# Tuning an antibody Fv against a DUF1279 domain-containing protein

The target was a DUF1279 domain-containing protein from Actinomycetota, possibly a single domain of it. The site comprised its C-terminal helix and tail, a neighbouring helix end and loop, and part of the N-terminus.

Target sequence: MKTPVKPRPNILWRMFVLGGVGSMVAVSVDDNAWEALDEATGGAVDRDTVRATTVGLFGLHLVESLIVWRSARKAGLDRPGKWARAALLWGFPVMRRVRKARRMELAA

Starting Fv: VH: QVQLQESGPGLVKPSETLSLTCTVSGGSIDSEYYLWTWIRQSPGKGLEWIGHITYSGRTNYNPSLKSRLTISIDTSKTQFSLKLSSVTAADTAIYYCVRVDAETRVAIWGQGTMVTVSS VL: DIQMTQSPSSLSASVGDRVTITCQASQDIDTNLNWYQQKPGKAPKLLIYDASTLQTGVPSRFSGSGSGTDFTFTISSLQPEDIATYFCQHVYAKSKAFGGGTKVEIK

Here is the predicted structure of the unmutated complex.
Amino acid sequence: MKTPVKPRPNILWRMFVLGGVGSMVAVSVDDNAWEALDEATGGAVDRDTVRATTVGLFGLHLVESLIVWRSARKAGLDRPGKWARAALLWGFPVMRRVRKARRMELAA
Amino acid sequence: QVQLQESGPGLVKPSETLSLTCTVSGGSIDSEYYLWTWIRQSPGKGLEWIGHITYSGRTNYNPSLKSRLTISIDTSKTQFSLKLSSVTAADTAIYYCVRVDAETRVAIWGQGTMVTVSS
Amino acid sequence: DIQMTQSPSSLSASVGDRVTITCQASQDIDTNLNWYQQKPGKAPKLLIYDASTLQTGVPSRFSGSGSGTDFTFTISSLQPEDIATYFCQHVYAKSKAFGGGTKVEIK
């Protein structure tokens, strides 16, 4: 049975997340990617700041995933794990989507 | 002012398909927050939620009826419909169509139509 | 499926009395429960959603409480216009089952 609202955000958001997170991870762990960014920005960007931000982003996605899982489960949505995985991957738009799905489901 | 009106045969033979249409007048049907809902009330059994459909065609069905149930929407005619196959006497009820606004929880009910399943 | 057991099936009370109706769900539904009023020959009307939240325009004499499996609906001071059948309904995901109803009459 299908829910009225799907967890997965649109393709543009997903491409933005993959590109953005991928770039931040590359700069954080690959010296060549960091050196390219450092050179391109003239030393304006601190690598430790990028690393801290990347860790914070992963932490935020984990918290969002837990919130989305609880929200889906409390509302009795199908497959709360699917909602949680989507939030872990795609972040904030999944929170808006689960709220909408919950609202639609709990309206009688 | 929005009004909903059920229409369809009042008598259906066992094993046949119950088919009802709800005509919506006096308002739009294109809000994503509207749940176009069927609910029935049998004599002596009380109320039973059947299912709903959204403007985009997404459906949610009562699991007890899902294998026999189709709800559809025709936005050009401002109508939505119910088909319930292989009916038995247990499907005898007053059938209501309902517009539920998921944002406000306000519902607009049709007057209801009695459907009797009998030989 | 989640079954709703509503009690009593009927009751009779005097104007001004406090009326209490209960519903029990066969499993934990958190606060995902609605209360409806249905007057003879009319469609049901939503009074309370999310176990305790009054719908707009519903008099404050109506209230609801509970979570998990046990829920209570109360009319603090019964009025003549409150003659109706009252239903609970769970709105937990897959199933949206109603209770059997409680017919409320005036003595």

All structures and outcomes here were computed, and none was tested experimentally. Binder residues carry H: for the heavy chain or L: for the light chain, and target residues have no prefix. Numbering is sequential along each chain. The parent sequence means the best design at that point.

## Variant 1

E to L at position H:32 and D to M at position L:30 gave a predicted loss. In the parent sequence, H:E32 in CDR-H1 formed a salt bridge with K100, as did L:D30 in CDR-L1 with K74. The variant could not be placed reliably. Hydrophobic side chains probably made poor partners for these lysines, although neither mutation was tested alone.

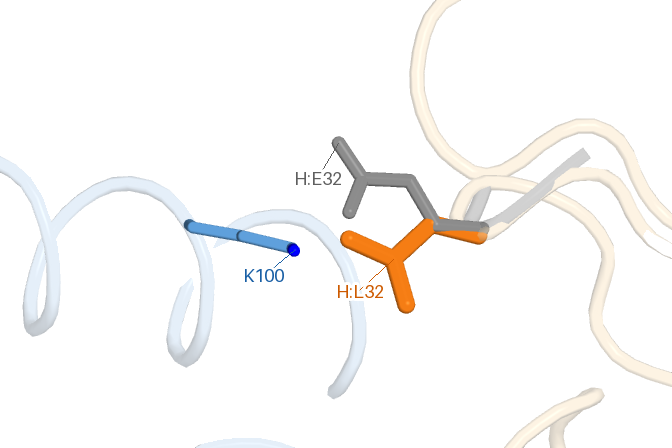
E to L at position H:32 beside K100, overlaid on the parent pose, with the old side chain gray, the new one orange and the target blue. Each close-up shows one of several predicted models, with close polar atoms joined by dashes; the text follows the consensus of the predictions, so the two can differ.

## Variant 2

D to N at position L:30 with K to R at position L:96 was predicted to impair binding. L:K96 in CDR-L3 had held E105 through a salt bridge and a hydrogen bond to its backbone. No dependable pose emerged. Losing the charge opposite K74, or fitting a broader guanidinium group against E105, could have been responsible.

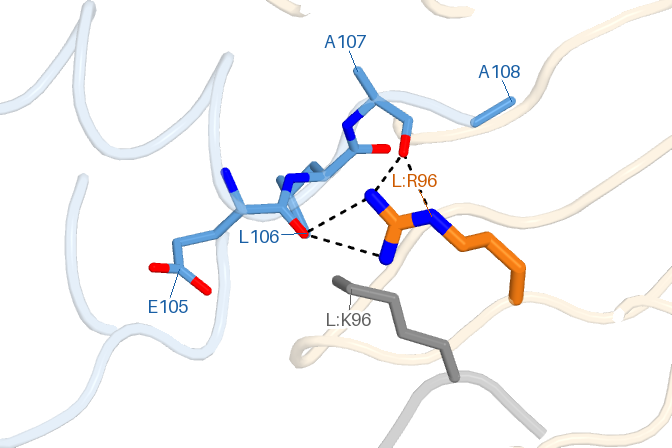
K to R at position L:96, with E105, L106, A107 and A108.

## Variant 3

A to R at position L:93 was a predicted gain and entered the parent sequence. The alanine in CDR-L3 had only grazed E105, and the arginine lightly brushed G76 and E105. A positive charge near E105 may have been useful, but such faint contacts did not explain the result.

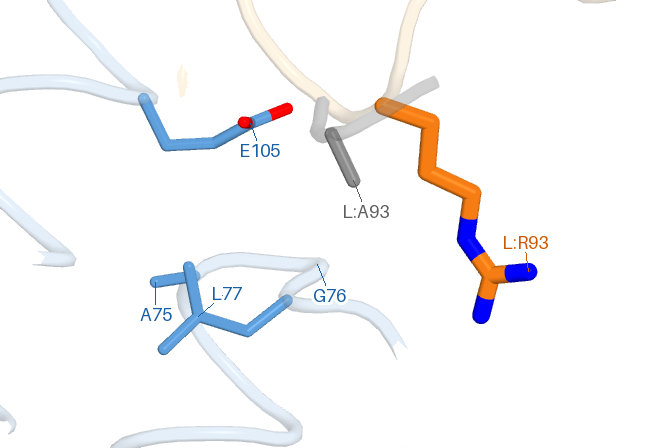
A to R at position L:93, with A75, G76, L77 and E105.

## Variant 4

Y to L at position H:55 and S to T at position H:56 were predicted to be tolerated, with no gain, and were not kept. Neither CDR-H2 position touched the target consistently before or after, which fitted the neutral outcome.

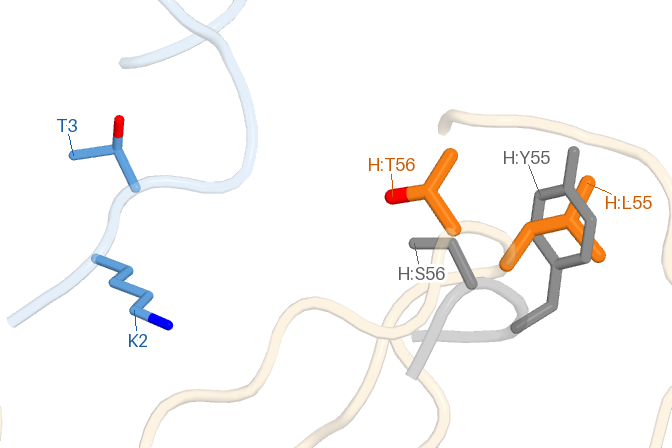
Y to L at position H:55 and S to T at position H:56, with K2 and T3.

## Variant 5

Y to E at position H:55 and S to V at position H:56 produced a large predicted loss. The original residues had no lasting target contacts, so no broken interaction accounted for it, and the variant's pose was uncertain. The new charge or the loss of the hydroxyl at H:56 may have disturbed the loop indirectly.

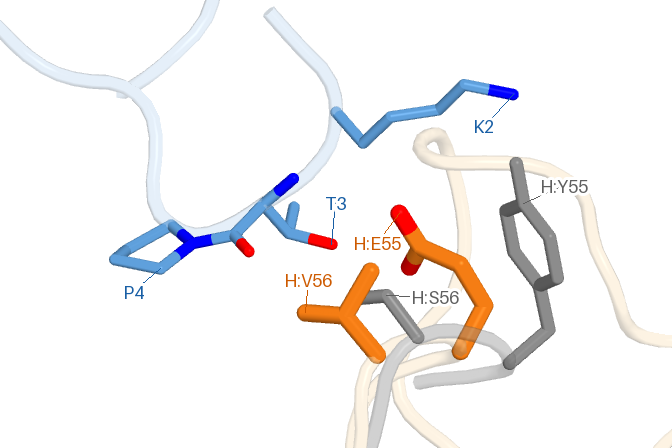
Y to E at position H:55 and S to V at position H:56, overlaid on the parent pose with K2, T3 and P4.

## Variant 6

V to Y at position L:91 was predicted to be severely damaging. The valine in CDR-L3 had rested against L106, a compact pairing of aliphatic side chains. With tyrosine, no convincing complex was found, suggesting that there was too little room for a large ring with a polar tip.

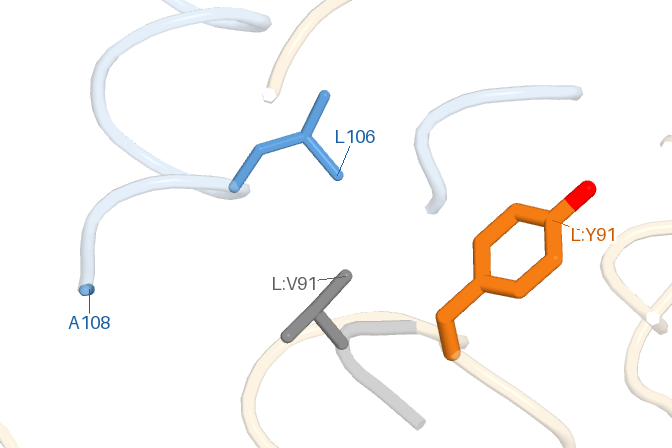
V to Y at position L:91, with L106 and A108.

## Variant 7

Y to W at position H:33 left predicted binding about the same and was not adopted. Tyrosine lay against K100 and R103, and the larger indole also reached M104. H:V100 gained contact with A107, and H:A102 and H:E103 formed backbone hydrogen bonds to R103. However, H:R105 lost its hydrogen bond to the L106 backbone, perhaps offsetting these additions.

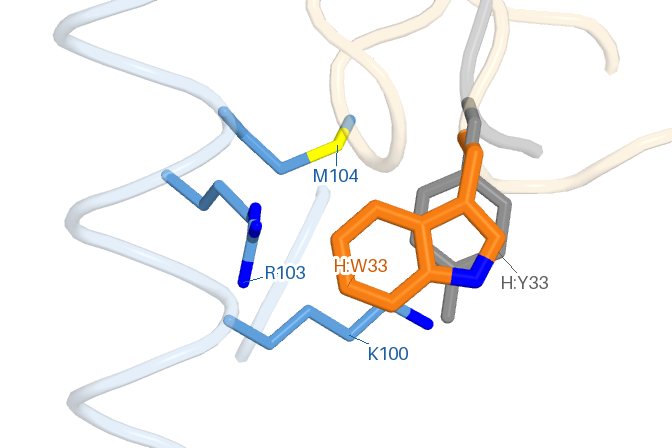
Y to W at position H:33, with K100, R103 and M104.

## Variant 8

Y to M at position L:92 was predicted to be neutral, so the parent sequence stood. Methionine preserved the packing against A75 and G76 but lacked tyrosine's hydrogen bond to the R73 backbone. The bond from H:R105 to L106 also disappeared. Neither bond therefore seemed essential.

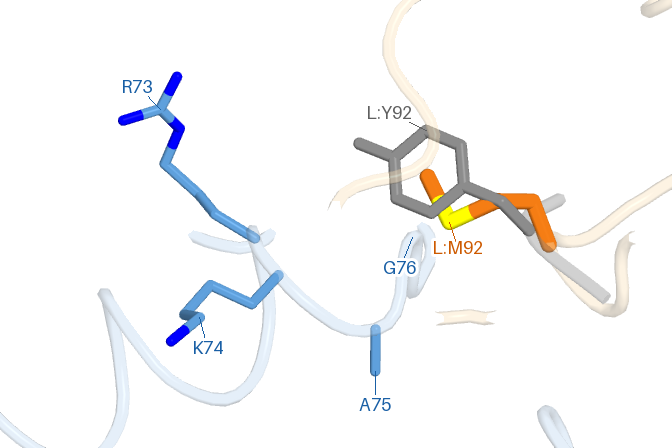
Y to M at position L:92, with R73, K74, A75 and G76.

## Variant 9

Y to P at position H:55 was expected neither to help nor to hurt, and was set aside. Like tyrosine, proline made no persistent target contact, while elsewhere H:A102 settled against R103. The aromatic ring at H:55 appeared dispensable.

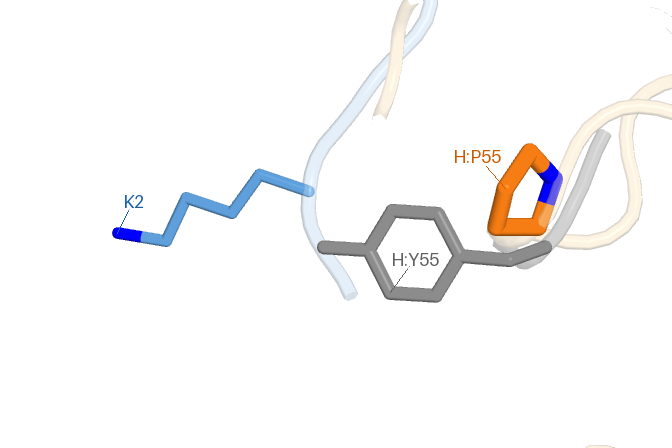
Y to P at position H:55, with K2.

## Variant 10

This variant combined Y to W at position H:33, R to Y at position H:58, Y to L at position L:92 and K to D at position L:94. It was expected to be a stronger binder and became the parent sequence.

H:W33 again extended the packing to M104, and H:Y58 lay against T3 and P4 as arginine had. L:L92 lost the bond to R73 and only skimmed K74, A75 and G76, while L:D94 gave up the salt bridge with D78 and grazed M1. Elsewhere, H:E103 gained a backbone hydrogen bond to R103, L:R93 met M1, and H:R105 lost its bond to L106 and sat near the like-charged R103. Shedding positive charge may have suited this lysine-rich site, but no single mutation could be credited.

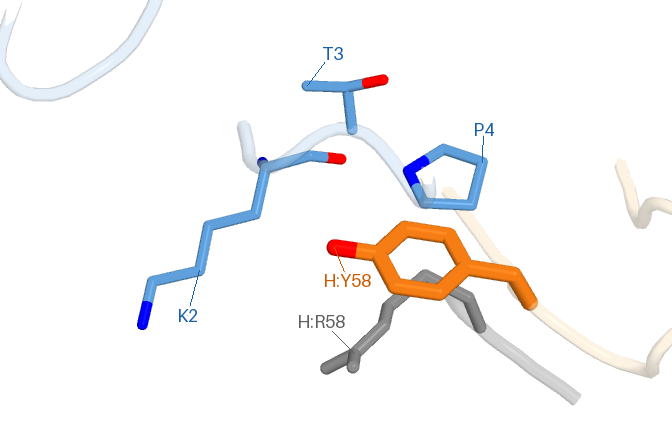
R to Y at position H:58, with K2, T3 and P4.

## Variant 11

Q to Y at position L:89 was expected to hurt, and the parent sequence was retained. Glutamine had scarcely reached the terminal A108, whereas tyrosine packed against it. H:Y58 and H:N60 gained hydrogen bonds to E105, and L:R93 reached L77. Yet L:N32 came away from L106, and L:V91 from A108. That lost packing may have outweighed the additions, though the contacts left the cause unclear.

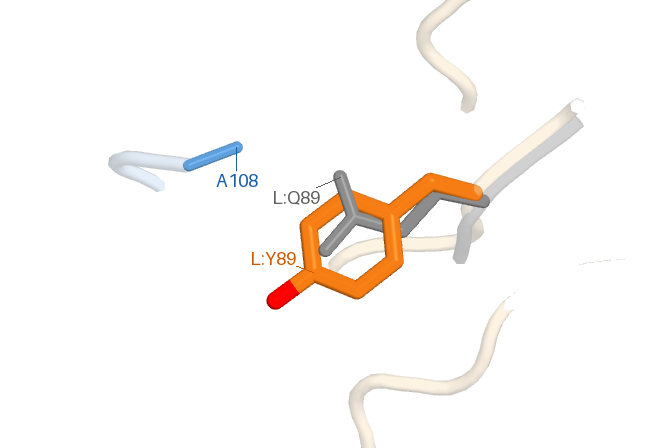
Q to Y at position L:89, with A108.

## Variant 12

Q to Y at position L:89 together with R to A at position L:93 was predicted to improve binding, and both were carried forward. L:Y89 again packed against A108. Arginine had contacted M1 and G76, hydrogen bonding to the G76 backbone. Alanine instead made a backbone-to-backbone hydrogen bond with A75 and nestled against G76, L77 and E105.

H:H52 and H:N60 gained hydrogen bonds to E105, H:L35 replaced H:V100 against A108, and L:N32 loosened from K74 and L106. Only L:93 differed from variant 11, so alanine was favored alongside L:Y89, although arginine had been favored in variant 3. The smaller residue perhaps let CDR-L3 settle around the tyrosine.

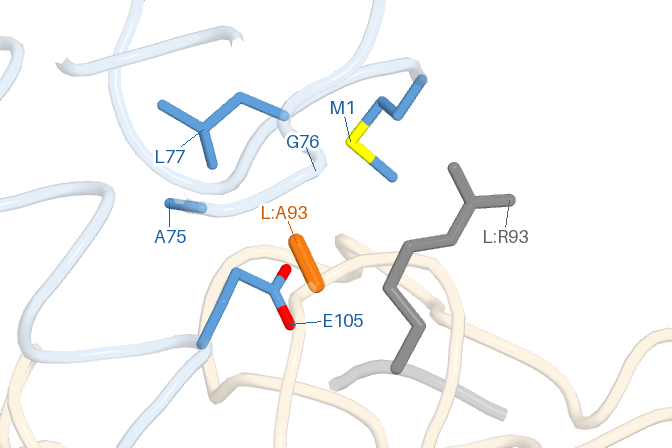
R to A at position L:93, with M1, A75, G76, L77 and E105.

## Variant 13

The mutations were W to Y at position H:33, R to M at position H:105, L to S at position L:92 and D to K at position L:94. The result was expected to be a much weaker binder, and it had no trustworthy pose.

In the parent sequence, H:W33 covered K100, R103 and M104, L:L92 touched A75, and L:D94 touched G76. Removing H:R105 might have relieved repulsion from R103, but reduced packing or the added lysine plausibly cost more. The individual effects could not be separated.

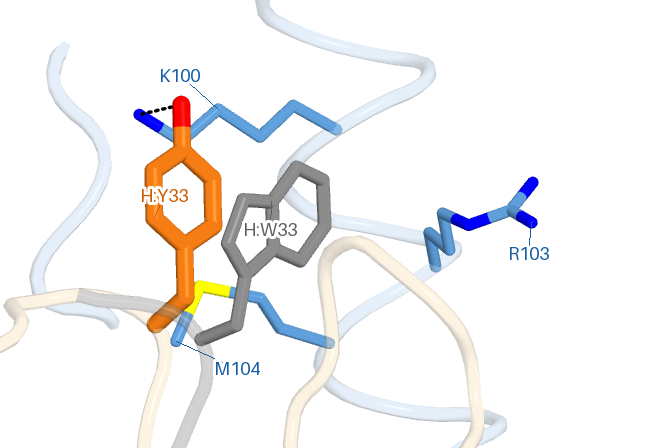
W to Y at position H:33, with K100, R103 and M104.

## Variant 14

A to W at position H:102, N to M at position L:34, A to Q at position L:93 and K to L at position L:96 together gave a large predicted loss. Both alanines had sat close enough for backbone hydrogen bonds, H:A102 with R103 and L:A93 with A75. L:N34 had only brushed L106, while L:K96 paired with E105. The variant did not dock convincingly, possibly because of crowding at the alanine sites or removal of the salt bridge.

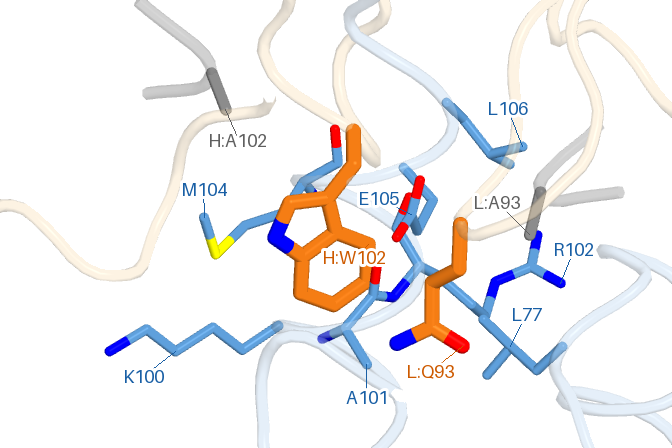
A to Q at position L:93 and A to W at position H:102, overlaid on the parent pose with target residues including L77, M104 and E105.

## Variant 15

A to T at position L:93 was predicted to be tolerated but brought no advantage, so alanine stayed. Threonine kept the backbone pairing with A75 and the packing against E105, and added hydrogen bonds to the A75 and G76 backbones. L:N32 regained its bond to K74. In exchange, packing against G76 and L77 receded and H:H52 lost its bond to E105, apparently an even trade.

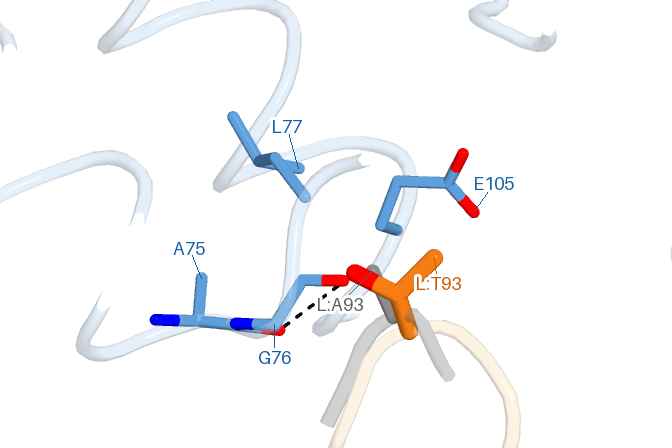
A to T at position L:93, with A75, G76, L77 and E105.

## Variant 16

A to P at position H:102, N to R at position L:32, Y to K at position L:89 and D to S at position L:94 were predicted to impair binding sharply. Previously, H:A102 had engaged R103 and M104, L:N32 had grazed K74 and L106, and L:Y89 and L:D94 had rested on A108 and G76, respectively. The new binding geometry was unresolved. Proline may have distorted CDR-H3, and each light-chain mutation made the binder more positive against an already basic site.

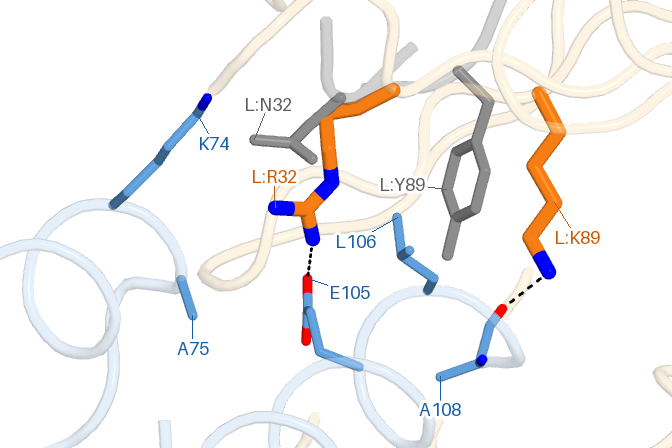
N to R at position L:32 and Y to K at position L:89, with K74, A75, E105, L106 and A108.

## Variant 17

E to S at position H:32 was predicted to be advantageous and was kept. Glutamate's packing and salt bridge with K100 gave way to a hydrogen bond from serine, and L:N32 regained its packing against L106. The charge pair was evidently unnecessary. A small polar residue may have satisfied K100 at a lower cost in desolvation and side-chain ordering.

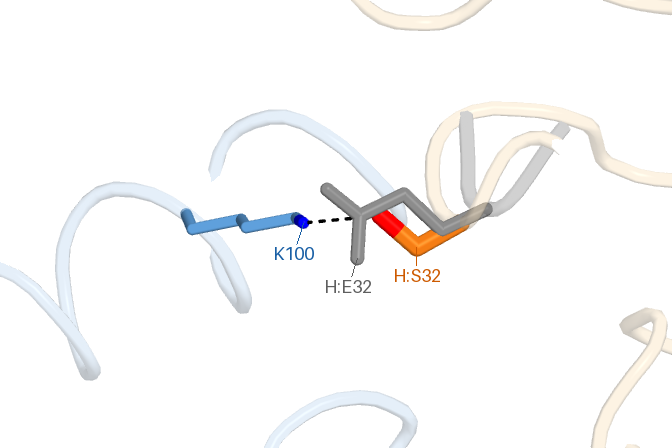
E to S at position H:32, with K100.

## The final design

Variant 17 was the best overall: VH: QVQLQESGPGLVKPSETLSLTCTVSGGSIDSSWYLWTWIRQSPGKGLEWIGHITYSGYTNYNPSLKSRLTISIDTSKTQFSLKLSSVTAADTAIYYCVRVDAETRVAIWGQGTMVTVSS VL: DIQMTQSPSSLSASVGDRVTITCQASQDIDTNLNWYQQKPGKAPKLLIYDASTLQTGVPSRFSGSGSGTDFTFTISSLQPEDIATYFCYHVLADSKAFGGGTKVEIK

It differed from the start by H:S32, H:W33, H:Y58, L:Y89, L:L92 and L:D94. It was expected to be a far stronger binder than the starting Fv, although confidence in its modelled interface was moderate.

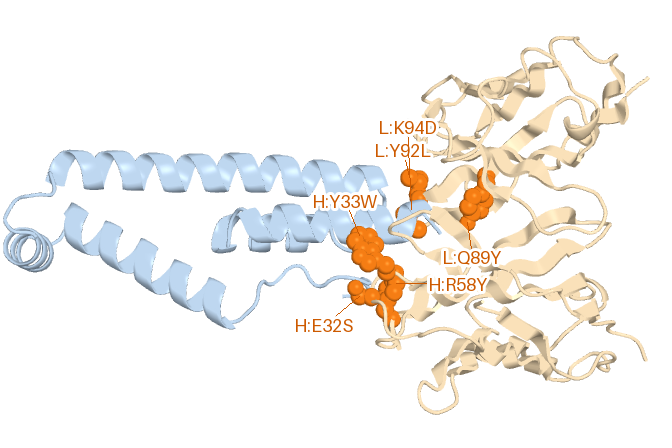
The whole final complex, with the target pale blue, the binder pale orange and side chains that differ from the start as orange spheres.

## What the predictions favored

Along the target's C-terminal helix, the predictions favored a small polar residue at H:32 facing K100 and an aromatic at H:33 spanning K100, R103 and M104, although tryptophan alone brought no gain. CDR-H3 held R103 through backbone hydrogen bonds from H:A102 and H:E103. E105 was the polar centre, met by the positive L:K96 and by hydrogen bonds from H:H52, H:Y58 and H:N60.

The hydrophobic tail was matched by a compact valine at L:91 against L106, with H:V100, H:L35 and L:Y89 covering A107 and A108. Tyrosine at L:89 was favored only with a small residue at L:93, where alanine or threonine allowed backbone pairing with A75. Position L:92 accepted several hydrophobic side chains.

The predictions argued most directly against a bulky ring at L:91. Evidence from combined mutations also cautioned against replacing L:K96 or L:D30, putting tryptophan or proline at H:102, adding positive charge at L:32, L:89 or L:94, and pairing glutamate at H:55 with valine at H:56.